# Substitutions in a minibinder against a phage protein

The target was a phage protein with the sequence: MSDKQINYEAIGRCKVLLDKIKVQHLERSKAINELRAVIYSLHQKGNINHVPPEVVVFDTESLTFLVDKIGRTDSDLMRAVSEYNNWCHEAGEKPVKLIEVE

The starting minibinder had the sequence: SRREELRKNQISLSPEEKIRLLQEVFDAITRIVDRFFDLLEAGMSFETFARLMARMYRTIADILGAVEGLDAWADRADNMAELWEALAERAREN

In silico complex, binder last:
Amino acid sequence: MSDKQINYEAIGRCKVLLDKIKVQHLERSKAINELRAVIYSLHQKGNINHVPPEVVVFDTESLTFLVDKIGRTDSDLMRAVSEYNNWCHEAGEKPVKLIEVE
Amino acid sequence: SRREELRKNQISLSPEEKIRLLQEVFDAITRIVDRFFDLLEAGMSFETFARLMARMYRTIADILGAVEGLDAWADRADNMAELWEALAERAREN
């Protein structure tokens, strides 16, 4: 007997990919929050005495690292979403969309 | 340059007015940055986020650069804009 209407491979792939999407989204949020903390710390330092500090100690390497990390998690997340959406119809699931603002 | 043009036509504020302006600018930065981070969390690309940050700092530099005695703050805002422009370009290349 054939189970042609049930695509078990698509169902399995969608489950794995949804878990990956959730993990990657969490990792992206963690990196964003690290960046937020760095930016807010800089703004608090500038606000303390209403006088610009003569030296703003910018750890440009840490900022670059966070930028690269966010870029990698964006790439991984977008790839996982694309792969999920390739299978979701056959698994009887709705596609996932990410909001992007230009 | 726009900063050089603003420097030639600066207005004069009292020390108390300068402090109040800086307080208002920092409060606005906090609210704008919170909104930009909310958009980034929701899925905005980092390149777009960085360009918005740079534009915010350019606007701030213009505001502060129009005031006599706040040039150091305006210069810092321009330096921040340049940093965010560089970060946006890095994100574009990745």

All structures were modeled, and the effects on binding are computed estimates that have not been tested experimentally.

## Y to T at position 57

Changing Y to T at position 57, in the binder's third helix, left predicted affinity about the same. The tyrosine had hydrogen-bonded to target H43, whereas threonine made no stable contact, suggesting that the bond was dispensable. The starting design remained the incumbent.

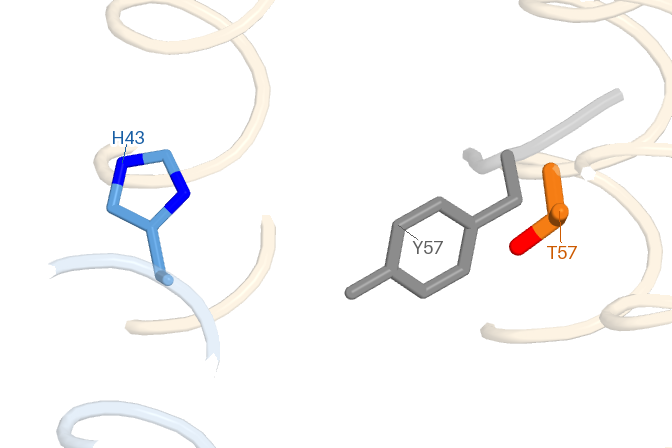
Y to T at binder position 57 near target H43, with the old side chain gray, the new one orange and the target blue. In every panel, a dashed line is a polar contact in that particular model; some don't hold up in repeat predictions, and the text doesn't count them.

## T to L at position 48

T to L at position 48, also in helix 3, was predicted to be tolerated without benefit and was not kept. Threonine only grazed target V101 and E102, while leucine rested against E102. The salt bridge from binder D38 to target R36 disappeared, possibly offsetting that gain.

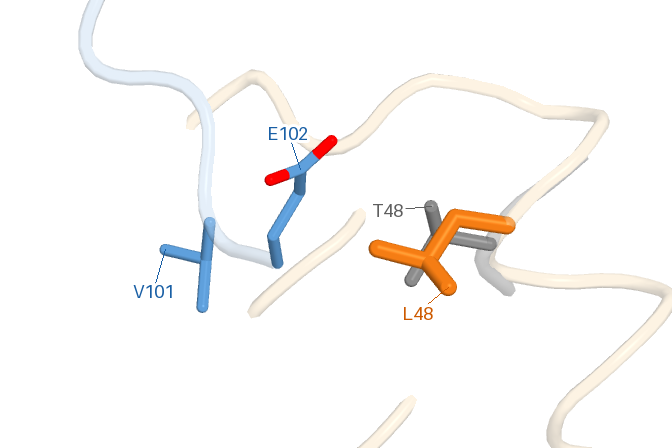
T to L at position 48, with target V101 and E102.

## F to L at position 26

The variant with F to L at position 26, in helix 2, scored level with the incumbent and was set aside. Leucine lost the ring's contact with target G46, while a backbone hydrogen bond appeared between binder E41 and target R28.

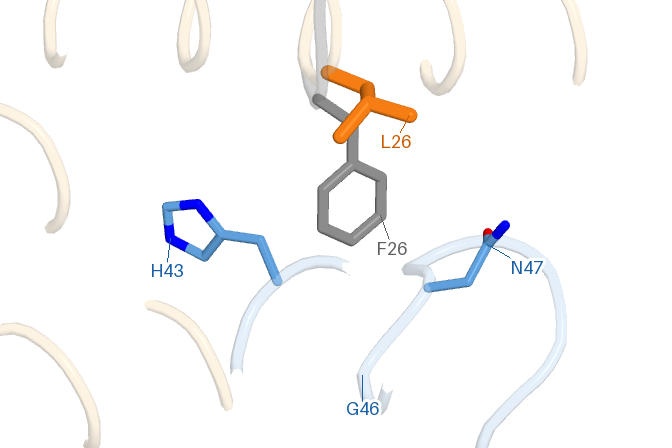
F to L at position 26, with target H43, G46 and N47.

## L to Y at position 40

Predicted affinity decreased with L to Y at position 40, so leucine stayed. This helix 2 residue lay against target I32 and shared a backbone hydrogen bond with target R28. The variant could not be placed reliably on the target, perhaps because the ring was too bulky.

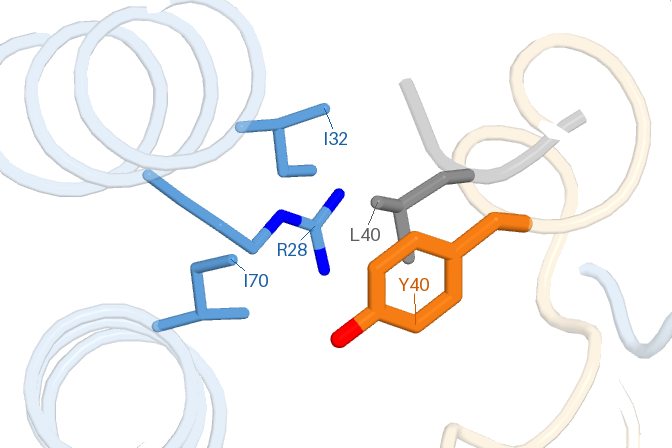
L to Y at position 40, with target R28, I32 and I70.

## R to Y at position 90

R to Y at position 90, in helix 4, was predicted to be advantageous, and the variant became the incumbent. Arginine had touched target T64 and formed a salt bridge with target D68. Tyrosine hydrogen-bonded to that aspartate and packed against target T64, V67 and D68, while binder L83 gained contact with target L63. A ring with a polar tip probably suited this partly hydrophobic, partly acidic surface.

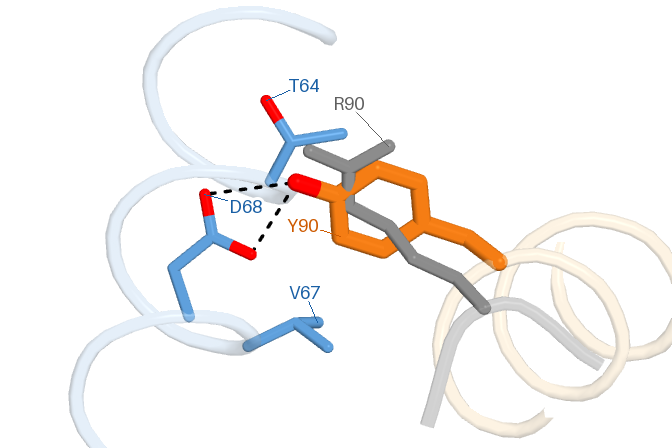
R to Y at position 90, with target T64, V67 and D68.

## Y to T at position 57 alongside Y90

Repeated on the new incumbent, Y to T at position 57 again made little difference to the score and was not adopted. The hydrogen bond to target H43 vanished, as did the contacts of binder F26 with target I48 and binder V33 with target H43.

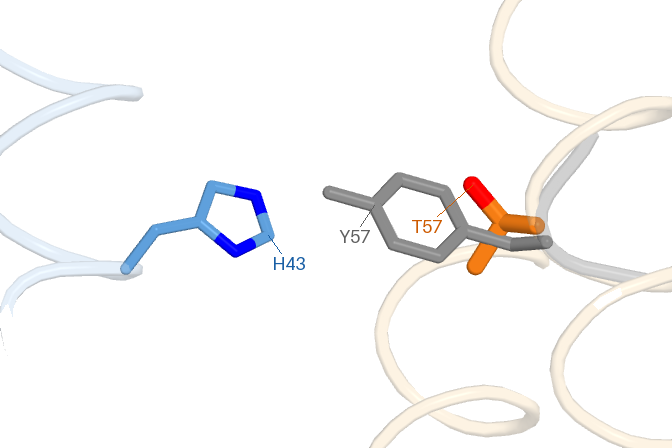
Y to T at position 57, with target H43.

## M to K at position 44

With M to K at position 44, in the loop after helix 2, the design was predicted to bind worse, and methionine was retained. Lysine preserved the backbone hydrogen bond with target R28 but exchanged packing against target V101 for a salt bridge to target E102. Binder F46 also lost target I70, although binder F49 and L87 gained contacts. The charge pair may have been poor compensation for the lost hydrophobic packing.

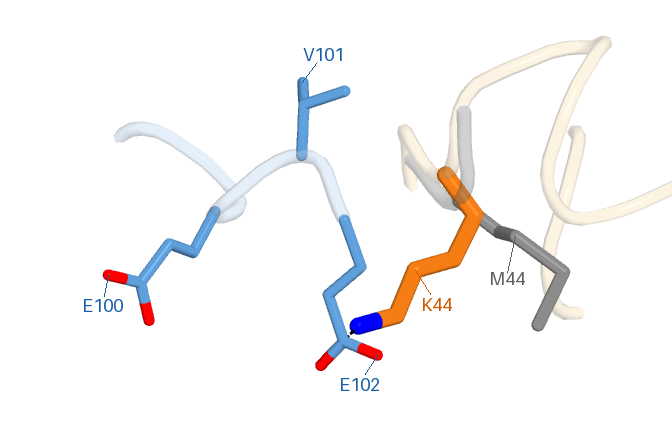
M to K at position 44, with target E100, V101 and E102.

## L to V at position 40

L to V at position 40 scored far below the incumbent and was discarded. No dependable model of the complex emerged. Valine is shorter and less favorable in helices, so it may have failed to reproduce leucine's fit against target I32.

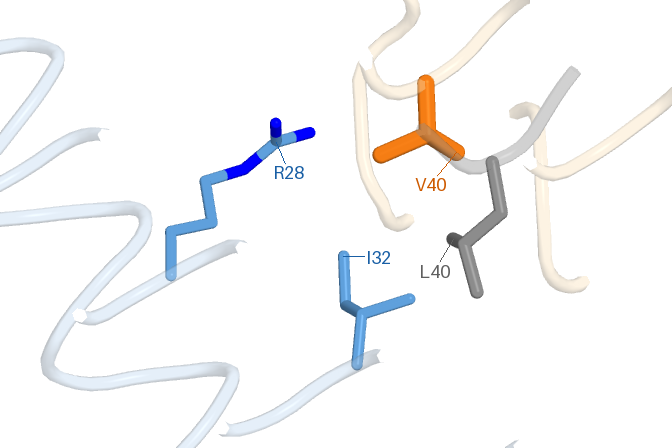
L to V at position 40, with target R28 and I32.

## F to W at position 46

The substitution of F to W at position 46, in helix 3, was predicted to be severely damaging and was rejected. Phenylalanine had nestled among target L35, V67 and I70, whereas the variant's binding geometry was uncertain. The larger indole plausibly overfilled this hydrophobic site.

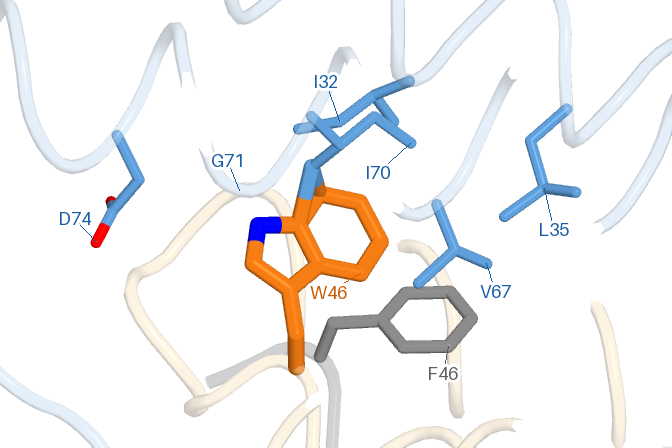
F to W at position 46, with target residues including L35, V67 and I70.

## F to Y at position 46

Predicted affinity decreased sharply with F to Y at position 46, leaving the incumbent in place. Again the complex could not be modeled with confidence. Tyrosine adds only a hydroxyl, which suggested that the site had little room for extra bulk or polarity.

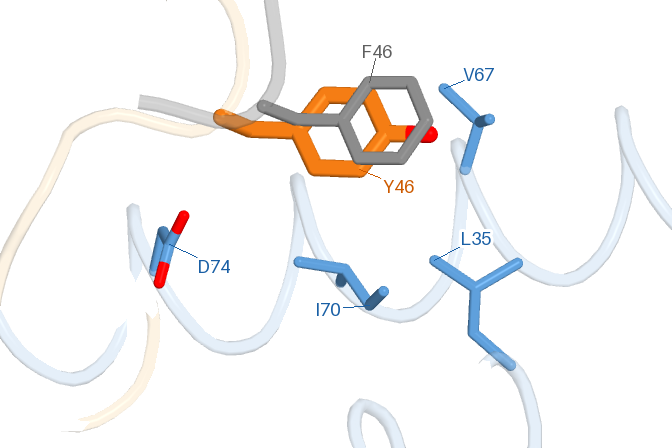
F to Y at position 46, with target L35, V67, I70 and D74.

## W to F at position 84

The variant carrying W to F at position 84, in helix 4, was superior by the score and became the incumbent. Both rings contacted target I39, but new packing joined binder V33 to target Y40, binder Y57 to target H43, and binder M80 to target L42. The smaller ring may have let the surrounding helices settle closer.

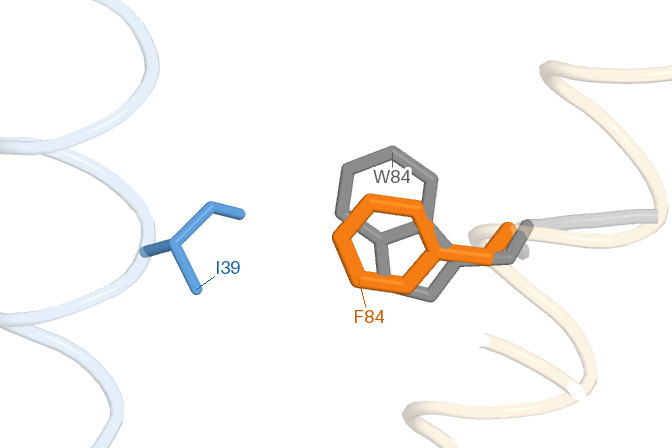
W to F at position 84, with target I39.

## R to Y at position 76

R to Y at position 76, in helix 4, was predicted to be neutral and was not carried forward. Tyrosine kept arginine's contact with target P53 but lost target V56 and the hydrogen bond to the backbone of target L42. Other contacts shifted, including binder W73 from target I48 to H50, without clearly explaining the unchanged score.

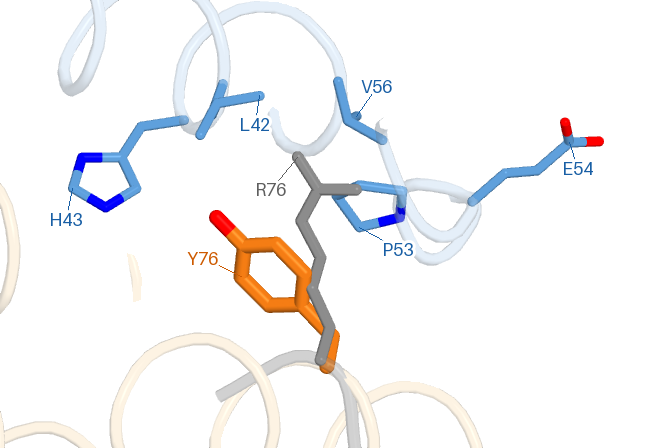
R to Y at position 76, with target L42, H43, P53, E54 and V56.

## S to R at position 45

Predicted affinity increased with S to R at position 45, and this loop substitution joined the incumbent. Serine had shared a main-chain hydrogen bond with target V101, whereas arginine only brushed target M78, E100 and V101. The contacts did not account for the gain, although attraction to the target's acidic C-terminal residues was a possibility.

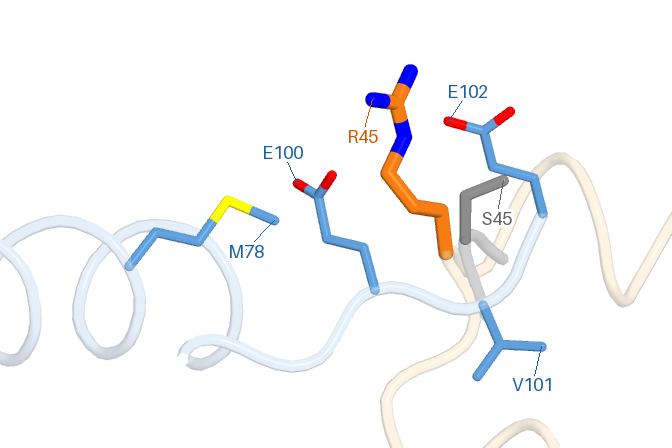
S to R at position 45, with target M78, E100, V101 and E102.

## I to S at position 29

I to S at position 29, in helix 2, scored above the incumbent and was kept. Neither residue made more than glancing contact with target H43. Elsewhere, binder L22 reached target I48, binder F26 reached target Q44, and binder T30 gained a backbone hydrogen bond with target H43. Binder V33 and D34 lost their contacts with target Y40, and binder F37 lost target I32. The benefit therefore seemed indirect, perhaps from a repositioning of the helix.

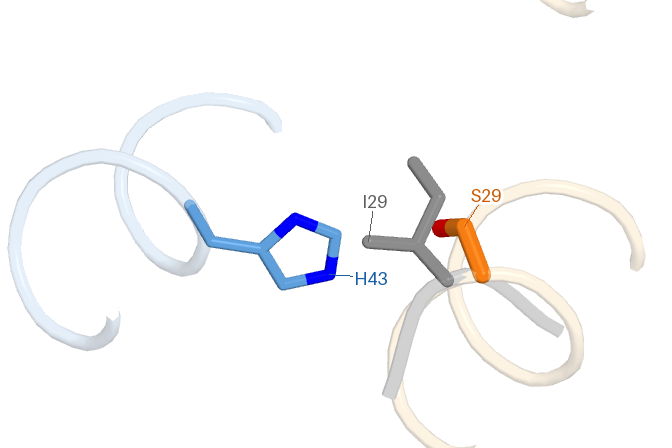
I to S at position 29, with target H43.

## A to Q at position 72

Changing A to Q at position 72, in helix 4, was predicted to be tolerated but did not displace the incumbent. Both residues lay against target P53, and binder R45 gained contact with target E102. The longer side chain apparently added little.

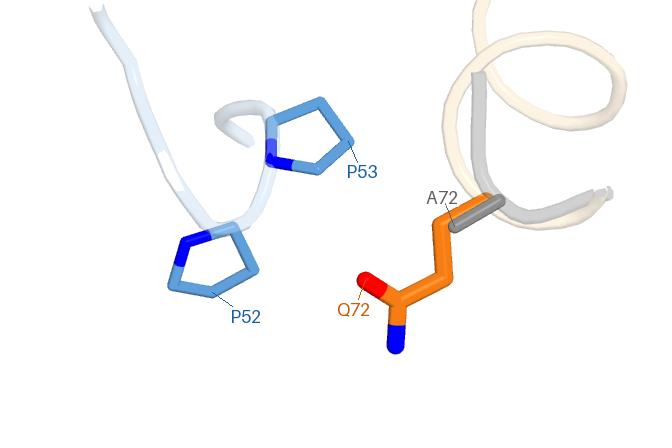
A to Q at position 72, with target P52 and P53.

## F to H at position 26

Predicted affinity held roughly steady with F to H at position 26, so phenylalanine stayed. Histidine retained contacts with target H43, Q44 and N47 and added a hydrogen bond to Q44, but lost target G46. Binder W73 also parted from target G46, N47 and H50, possibly canceling the value of the new bond.

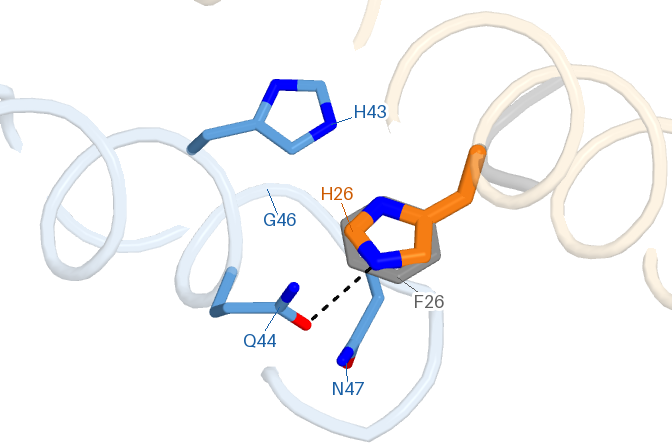
F to H at position 26, with target H43, Q44, G46 and N47.

## L to W at position 83

The variant with L to W at position 83, in helix 4, was inferior by the score and was dropped. Either side chain packed against target F58, and binder L87 gained contacts with target F58 and L63. These changes left the decline unexplained.

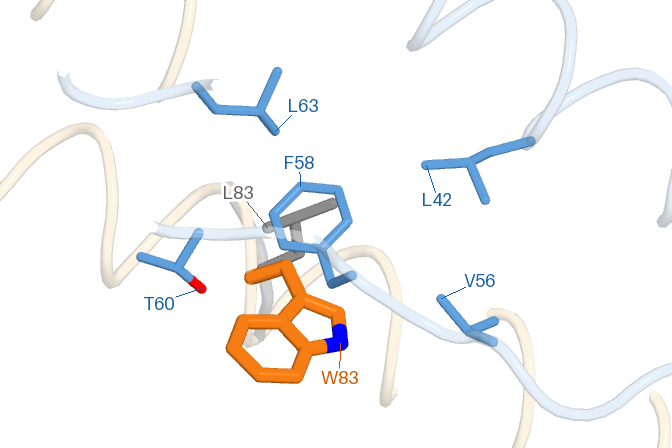
L to W at position 83, with target L42, V56, F58, T60 and L63.

## The resulting design

The best design combined I to S at position 29, S to R at position 45, W to F at position 84 and R to Y at position 90. It was predicted to bind far better than the start, and its interface was modeled with confidence.

Its sequence was: SRREELRKNQISLSPEEKIRLLQEVFDASTRIVDRFFDLLEAGMRFETFARLMARMYRTIADILGAVEGLDAWADRADNMAELFEALAEYAREN

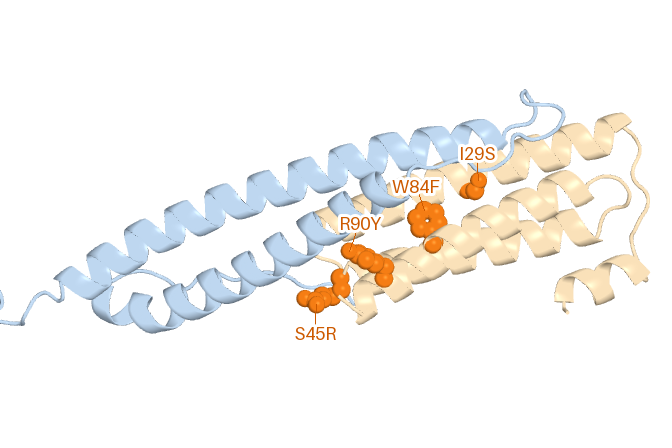
The final complex, with the target pale blue, the binder pale orange and the substituted side chains as orange spheres.

## What the predictions favored

The predictions favored closely fitted hydrophobic side chains against the target's helices. Binder L40 on target I32 and binder F46 among target L35, V67 and I70 were the most sensitive positions tested. Phenylalanine was preferred at position 84 against target I39, leucine at 83 against target F58, and methionine at 44 against target V101.

Beyond these, the models favored tyrosine at 90, which combined packing with a hydrogen bond to target D68, along with arginine at 45 and a small serine at 29, neither of which made firm contact. Positions 26, 48, 57, 72 and 76 tolerated the alternatives tried. Binder F37 and W73 packed broadly in the final model, and binder D34 and D38 formed salt bridges with target R36, but none of these was varied.

The predictions argued against tyrosine or valine at 40, tryptophan or tyrosine at 46, lysine at 44, and tryptophan at 83 or 84.